Substitutions in a nanobody designed against a Prevotella amnii peptidase M15A domain protein

The starting design was a 122-residue nanobody modelled against the peptidase M15A C-terminal domain-containing protein of Prevotella amnii. All structures were predicted, and each effect came from comparing computed interface scores rather than from measurement. Numbering is sequential along each chain, without an antibody numbering scheme.

Target: MYIKKVSVSGELIPLVKCYANFIGSIYHMVTGHVMVITSIRDGKHMKGSLHYVGKAFDVRSRDMSDSELTTFLHLVKQECDSRLDIVKESNHIHIEYDPH

Starting design: QVQLVESGGGSVQAGGSLRLSCAASGSIRSIRVMGWYRQAPGKQRELVAAINSDGSTLYADFVKGRFTISRDNAKNTVYLQMNSLKPEDTAVYYCKANIRRTDDPFDVKSYWGQGTQVTVSS

Predicted structure:
């Protein structure tokens, strides 16, 4: 489960929405906070970005200590298949569905 | 103002069982999540299991059904039943709780116990 910032627009594709709900459960189990999605299709991204097709989303990271961030990233990789790419950026975590 | 006290650690032979307990006390409005972490010498602290106030759970892969987390909300206490213990389970086990102390529902902080040693002999 998760919530979105008021500025977020666009929908995740159904499969990625399922991942987002599950990842939100991990986020809560690690931090006690509800996961906040900060971007989906909104905002300015690189041309060809998976954000624009509902296959990527950004997650607020400021509610997490460094220890919690490390645990969260490990658990997401453990519980989700290798089809997710997860990148910690300065102000958020970027998550995208990019199967190989 | 918040204290977590672990108990139930000790030494046991491989294949044995232990039950860990952790009680939270102090200035607490609510406890969202309680959990157990462990740290072996020279390794990073890692999640073992966590349980939400609604009873939903999360386990690390290495648990493989051997451990069960449970919680008594009336006592602010979390338990870890550890069965089929292996020498590689030897570590200090830490209780963690994500606790709201104030009326602000977004003011949730992490608190840790001091740890209890679990030693599993072959």
């Amino acid at each position: 489960m998760y919530i979105k910032k008021v500025s977020v627009s666009g929908e995740l594709i159904p499969l990625v929405k399922c991942y987002a709900n599950f990842i939100g459960s991990i986020y809560h189990m690690v931090t006690g906070h509800v996961m906040v999605i900060t971007s989906i299709r909104d905002g300015k991204h690189m041309k060809g970005s998976l954000h624009y097709v509902g296959k990527a989303f950004d997650v607020r990271s400021r509610d997490m200590s460094d220890s919690e961030l490390t645990t969260f990233l490990h658990l997401v990789k453990q519980e989700c298949d290798s089809r997710l790419d997860i990148v910690k950026e300065s102000n958020h975590i970027h998550i995208e569905y990019d199967p190989h | 103002q918040v204290q977590l006290v672990e108990s139930g650690g000790g030494s046991v032979q491989a294949g044995g069982s232990l039950r860990l307990s952790c009680a939270a006390s102090g200035s607490i409005r609510s406890i969202r999540v309680m959990g157990w972490y462990r740290q072996a010498p020279g390794k990073q602290r890692e999640l073992v299991a966590a349980i939400n106030s609604d009873g939903s759970t999360l386990y690390a892969d290495f648990v493989k059904g051997r451990f069960t987390i449970s919680r008594d909300n009336a006592k602010n206490t979390v338990y870890l039943q550890m069965n089929s213990l292996k020498p590689e389970d030897t570590a200090v086990y830490y209780c963690k709780a994500n606790i709201r102390r104030t009326d602000d529902p977004f003011d949730v902080k992490s608190y840790w116990g001091q740890g209890t040693q679990v030693t599993v002999s072959s």

The nanobody sat over a helix end and the loop following it, target His28 to His33. Binder Val33, Asn52 and Leu58 gathered around target Met29, while binder Arg32, Lys96 and Asn98 hydrogen-bonded to the backbone nearby. Binder Lys96 and Ser110 engaged target Glu68 on another helix, and framework Leu47 and Asp61 rested against target Leu75 and Gln78. Each design was made from, and compared with, the best so far, termed the incumbent.

Design 1 carried Asn52Met/Leu58Val/Tyr59His in CDR2. Asn52 had hydrogen-bonded to target His28 and, like Leu58, lain against Met29; Tyr59 had grazed Gln78 and Glu79. The design scored far below the start and could not be placed reliably. The shorter valine may have uncovered Met29, or methionine may have crowded it.

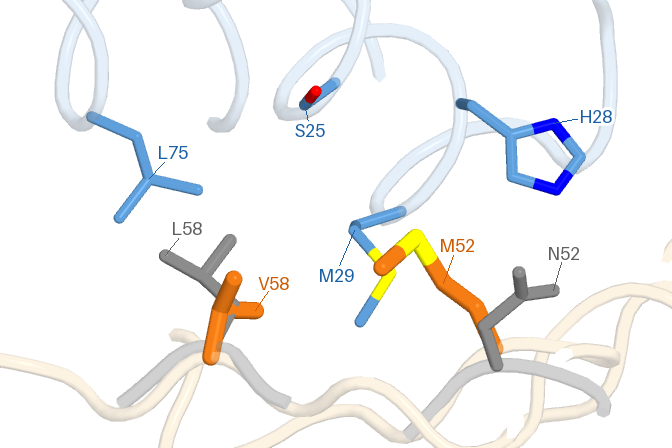
Asn52Met and Leu58Val overlaid on the starting pose near target His28 and Met29, with old side chains gray, new ones orange and target residues blue. The close-ups each come from a single predicted structure, whose polar contacts are dashed; the text counts only contacts that most of the models share.

Design 2 combined Asn52Asp in CDR2 with Arg101Leu/Ser110Arg in CDR3. Asn52 had donated or accepted a hydrogen bond at target His28, Ser110 had one to Glu68, and Arg101 had no stable partner. It scored above the start and became the incumbent. Arg110 formed a salt bridge with target Glu68, lay along Ser65 and hydrogen-bonded to the Asp63 backbone. Asp52 still touched His28 and Met29, without the hydrogen bond. Binder Asn98 also gained a hydrogen bond to target Glu68 while leaving Gly32. A long cationic side chain reaching this acidic patch was the likeliest benefit, although it was not tested alone.

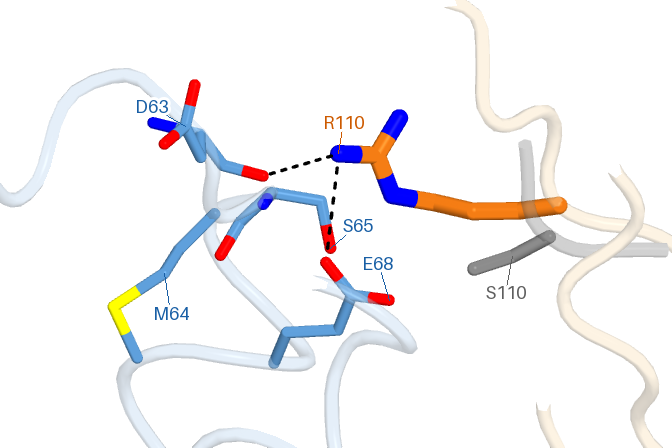
Ser110Arg beside target Asp63, Ser65 and Glu68.

Design 3 introduced Val33Tyr/Leu58Tyr/Phe106His. Val33 in CDR1 had nestled against target His28 and Met29, Leu58 against Met29, and Phe106 in CDR3 had brushed His33. The result fell far below the incumbent, with no dependable binding mode. Two aromatic rings may have been too bulky for the space around Met29.

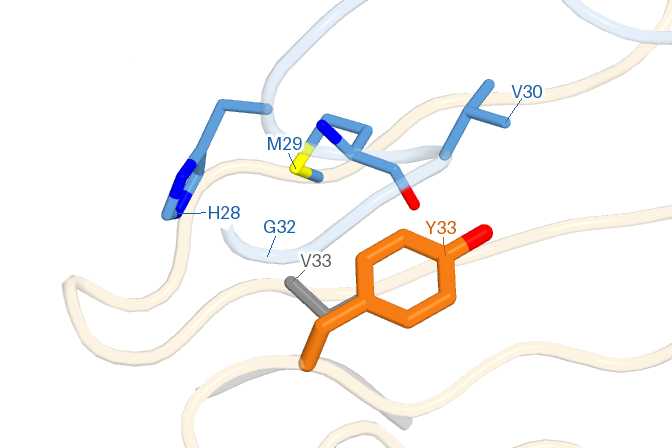
Val33Tyr overlaid on the incumbent's pose near target His28 and Met29.

In design 4, Ile51Val/Leu58Glu/Arg110Lys altered both residues near target Met29, Ile51 marginally in contact and Leu58 firmly so, together with the arginine bridging to Glu68. This scored far below the incumbent, and its placement was uncertain. Lysine preserved the positive charge, so a carboxylate beside the nonpolar methionine seemed the more probable liability.

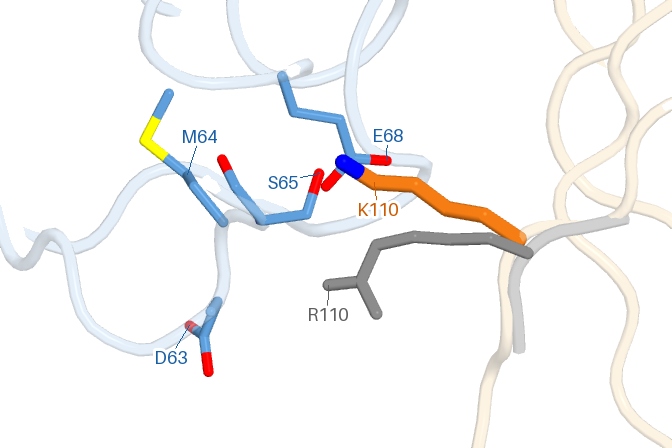
Arg110Lys overlaid on the incumbent's pose near target Asp63, Ser65 and Glu68.

Design 5 carried Ser56Ala/Thr57Ser/Lys96Gln. The two CDR2 residues had only skimmed target Met29, whereas Lys96 had linked the Val30 backbone to Glu68 through a hydrogen bond and a salt bridge. The score dropped far below the incumbent's, and no convincing complex emerged. Neutral glutamine cannot form that salt bridge, which may account for much of the loss.

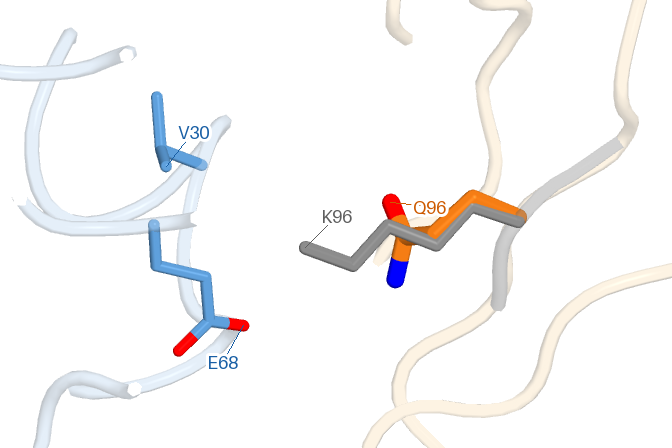
Lys96Gln overlaid on the incumbent's pose near target Val30 and Glu68.

Design 6 changed CDR3 with Asn98Arg/Phe106Ile/Arg110Val. Asn98 had hydrogen-bonded to the target Thr31 backbone and Glu68, Phe106 had lightly met His33, and Arg110 had paired with Glu68. It came in far below the incumbent, without a trustworthy orientation. Valine could not supply the charge at 110, and arginine at 98 was probably too long to reproduce the asparagine's bonds.

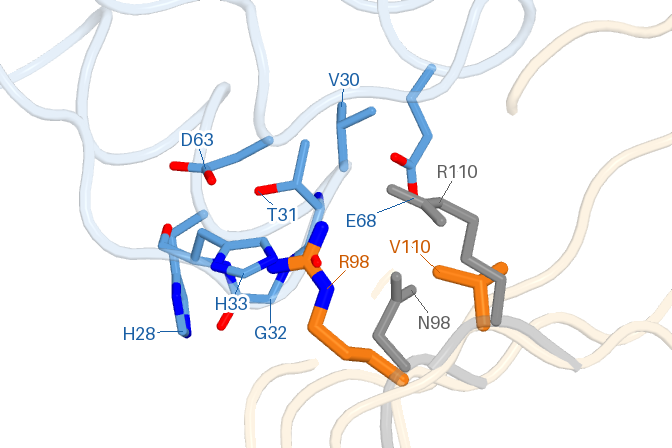
Asn98Arg and Arg110Val overlaid on the incumbent's pose near target Thr31, Asp63 and Glu68.

Design 7 comprised Thr57Phe/Lys96Arg/Val108Asn. Thr57 had lain at the fringe of target Met29, Lys96 had bonded to Val30 and Glu68, and CDR3 Val108 had leaned on His33. The design scored far below the incumbent and did not dock reliably. Retaining the charge at 96 was not enough here: the broad guanidinium may have fitted poorly, or polar Asn108 may have weakened the His33 contact.

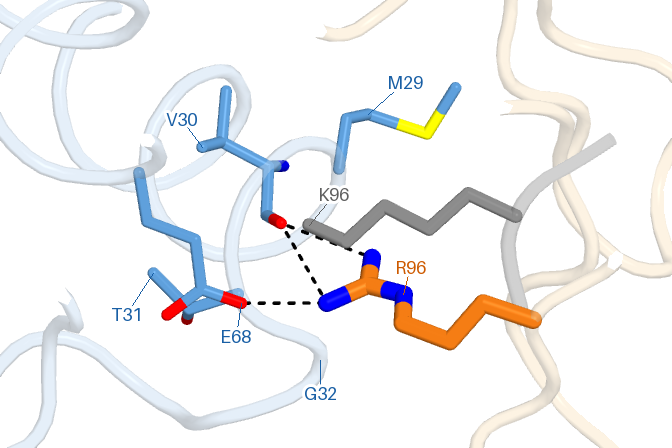
Lys96Arg near target Val30, Thr31 and Glu68.

Asp52Val/Val108Leu/Arg110Pro made up design 8. Asp52 had contacted target His28 and Met29, Val108 had contacted His33, and Arg110 had spanned Asp63, Ser65 and Glu68. Its score lay far below the incumbent's, with the binding geometry unresolved. Proline offers no side-chain charge or hydrogen-bond donor and restricts the backbone, making it a plausible cause.

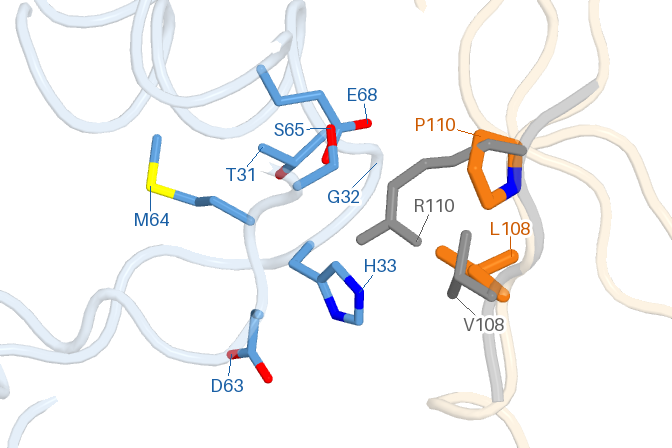
Arg110Pro and Val108Leu overlaid on the incumbent's pose near target His33, Asp63 and Glu68.

Design 9 carried Asp52Thr/Ser56Thr/Val108Ile, at residues that had respectively touched target His28 and Met29, grazed Met29 and rested on His33. It too scored far below the incumbent and lacked a credible pose. The earlier contacts did not explain so large a loss from modest changes, although threonine at 52, like valine in design 8, branches close to the backbone and might have disturbed CDR2.

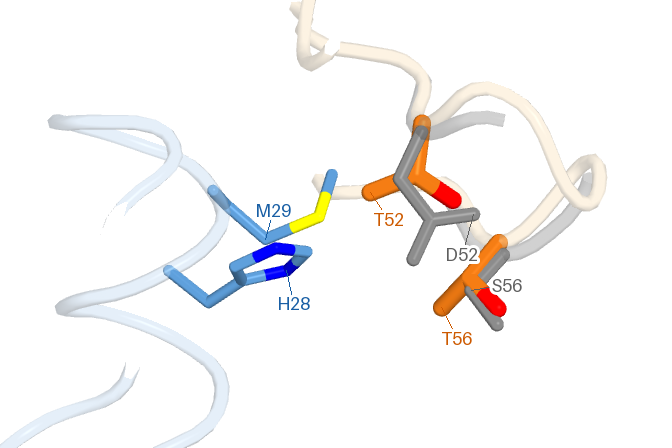
Asp52Thr and Ser56Thr near target His28 and Met29.

Design 10 introduced Arg29Tyr/Ser56Asn/Ile99Val, one substitution in each CDR. Binder Arg29 and Ile99 had no persistent target contact, and Ser56 only brushed target Met29. This design scored above the incumbent and replaced it. Tyr29 and Val99 remained away from the target, Asn56 stayed marginal, and binder Asp52 lost its contact with target His28. The contacts did not explain the gain, which may have come indirectly from loop conformation.

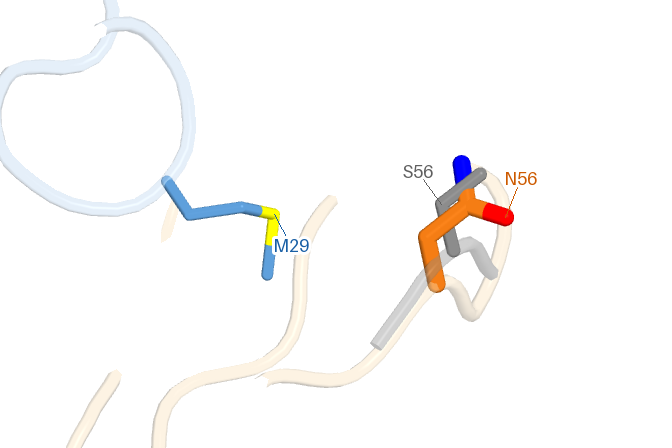
Ser56Asn beside target Met29.

Design 11 combined Ala50Leu/Lys96Gly/Val108Thr. Ala50 in CDR2 had just reached target Met29, Lys96 had held Val30 and Glu68, and Val108 had lain against His33. The combination scored far below the new incumbent, and the model found no secure placement. Glycine removed the lysine's links altogether, consistent with a need for that particular side chain, although the larger Leu50 could also have interfered.

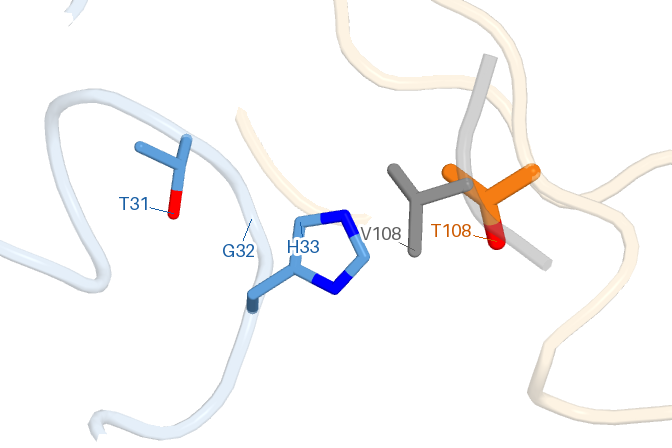
Val108Thr overlaid on the incumbent's pose near target Thr31, Gly32 and His33.

Design 12 carried Arg32Tyr/Val33Tyr/Asn98Tyr. Binder Arg32 in CDR1 had hydrogen-bonded to the backbone of target Gly32, Val33 had abutted His28 and Met29, and Asn98 had bonded to Thr31 and Glu68. The score was far below the incumbent's, with no well-defined complex. Rigid rings probably could not match the close approach of the original residues to the target backbone.

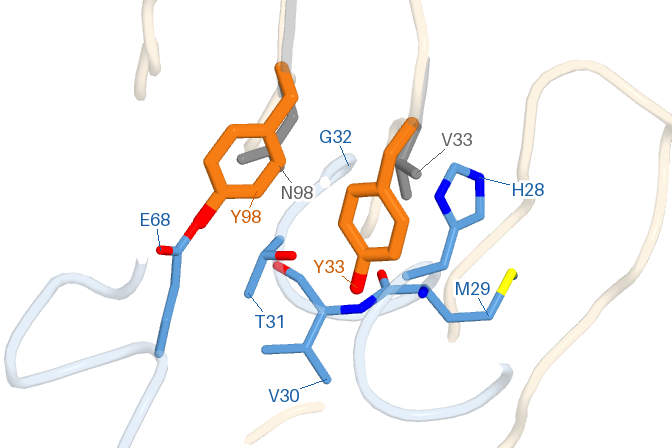
Asn98Tyr and Val33Tyr overlaid on the incumbent's pose near target His28, Met29, Thr31 and Glu68.

In design 13, Asn56Met/Thr57Tyr/Phe106Met replaced peripheral residues, the first two glancing off target Met29 and the third off His33. It scored below the incumbent, though by less than the preceding design. All three replacements remained barely in contact. The added bulk in CDR2 brought no new packing, and the contacts gave no clear reason for the decline.

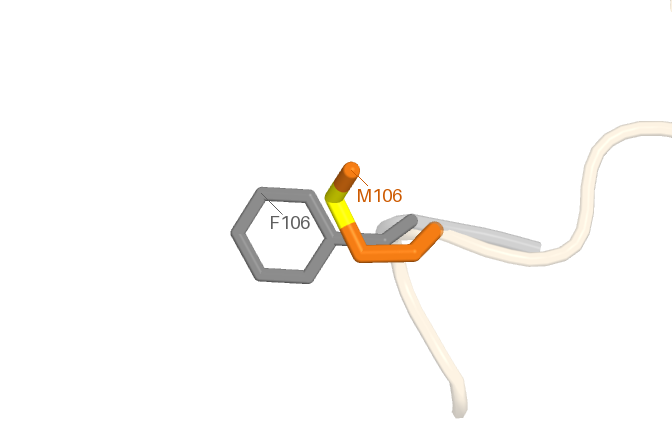
Phe106Met, with no target residue near enough to be drawn.

Design 14 comprised Asp52Asn/Val108Ile/Arg110Lys. Asp52 had touched target Met29, Val108 had touched His33, and Arg110 had engaged Asp63, Ser65 and Glu68. The design scored below the incumbent. Asn52 contacted both His28 and Met29, Ile108 stayed on His33, and Lys110 kept the Glu68 salt bridge and Asp63 backbone bond but no longer lay against Ser65. Arginine's broader end may therefore have covered this patch better. Because a pose survived with Lys110 and Ile108, the larger losses in designs 4 and 9 probably involved their accompanying substitutions.

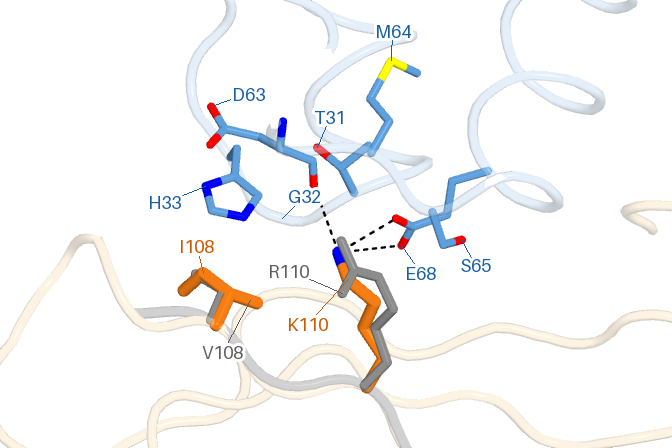
Arg110Lys and Val108Ile near target His33, Asp63, Ser65 and Glu68.

Design 15 carried Asn56Leu/Thr57Phe/Leu58Trp. Of these CDR2 residues, only Leu58 had made substantial contact with target Met29. The score fell far below the incumbent's. Trp58 lay against target Leu75 instead of Met29, while Leu56 and Phe57 stayed marginal. Binder Ala50 gained contact with Met29 and Asp52 a hydrogen bond to His28, but Asp61 lost Gln78. The indole may have shifted the interface unfavorably, suggesting that size and shape mattered at 58 as well as hydrophobicity.

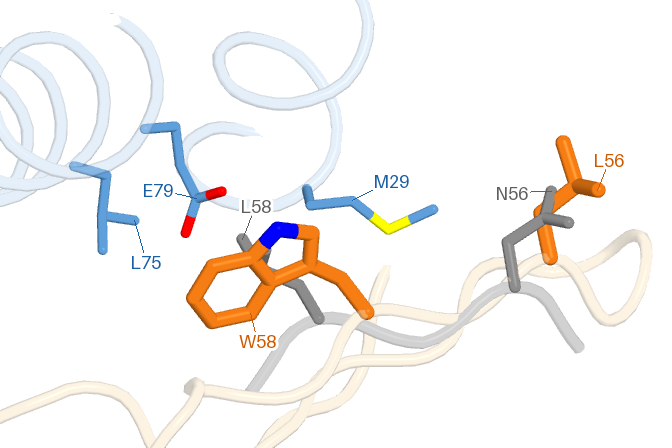
Leu58Trp and Asn56Leu near target Met29, Leu75 and Glu79.

Design 16 introduced Arg32Tyr/Leu58Tyr/Phe106Trp. Binder Arg32 had bonded to the target Gly32 backbone, Leu58 had covered Met29, and Phe106 had skirted His33. It scored far below the incumbent and could not be positioned with confidence. Loss of the arginine's hydrogen bond and an aromatic misfit at 58 were both plausible reasons.

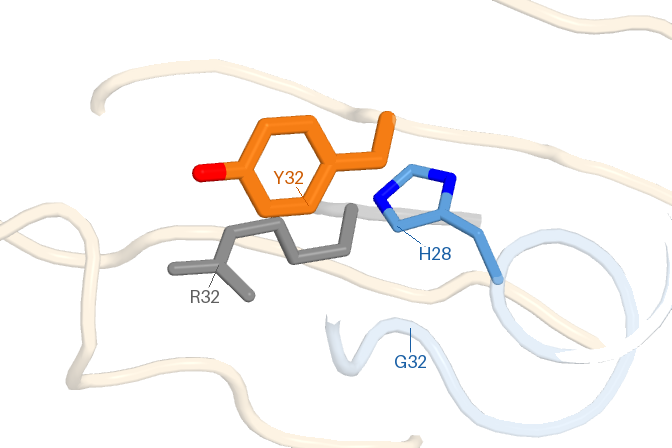
Arg32Tyr near target His28 and Gly32.

Design 10 was thus the best overall, carrying Asn52Asp/Arg101Leu/Ser110Arg from design 2 and its own Arg29Tyr/Ser56Asn/Ile99Val. It scored far above the start, and its predicted interface was of moderate confidence.

Final design: QVQLVESGGGSVQAGGSLRLSCAASGSIYSIRVMGWYRQAPGKQRELVAAIDSDGNTLYADFVKGRFTISRDNAKNTVYLQMNSLKPEDTAVYYCKANVRLTDDPFDVKRYWGQGTQVTVSS

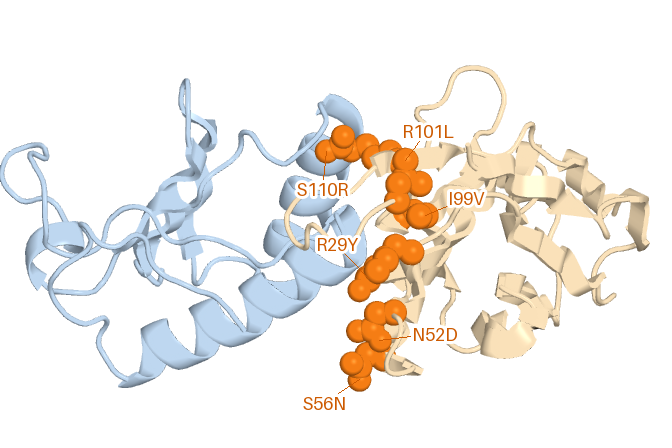
The final complex, with the target pale blue, the binder pale orange and side chains differing from the start as orange spheres.

Because substitutions always came in groups, preferences at single positions remained inferences. The predictions favored a binder that surrounded target Glu68 with Lys96, Asn98 and Arg110, each also hydrogen-bonding to target backbone, at Val30, Thr31 and Asp63 respectively. They also favored compact aliphatic Val33 and Leu58 against target Met29, with a small polar residue, aspartate in the best design, at 52. Binder Arg32 on target Gly32 and Val108 on target His33 completed this face. Framework Leu47 and Asp61 supported it at target Leu75 and Gln78 but were never varied.

The predictions disfavored aromatic rings at binder positions 32, 33, 58 and 98, a shorter or acidic side chain at 58, every tested replacement of Lys96, and loss of the positive charge at 110. Designs with larger hydrophobic residues at the peripheral positions 56 and 57 showed no predicted benefit.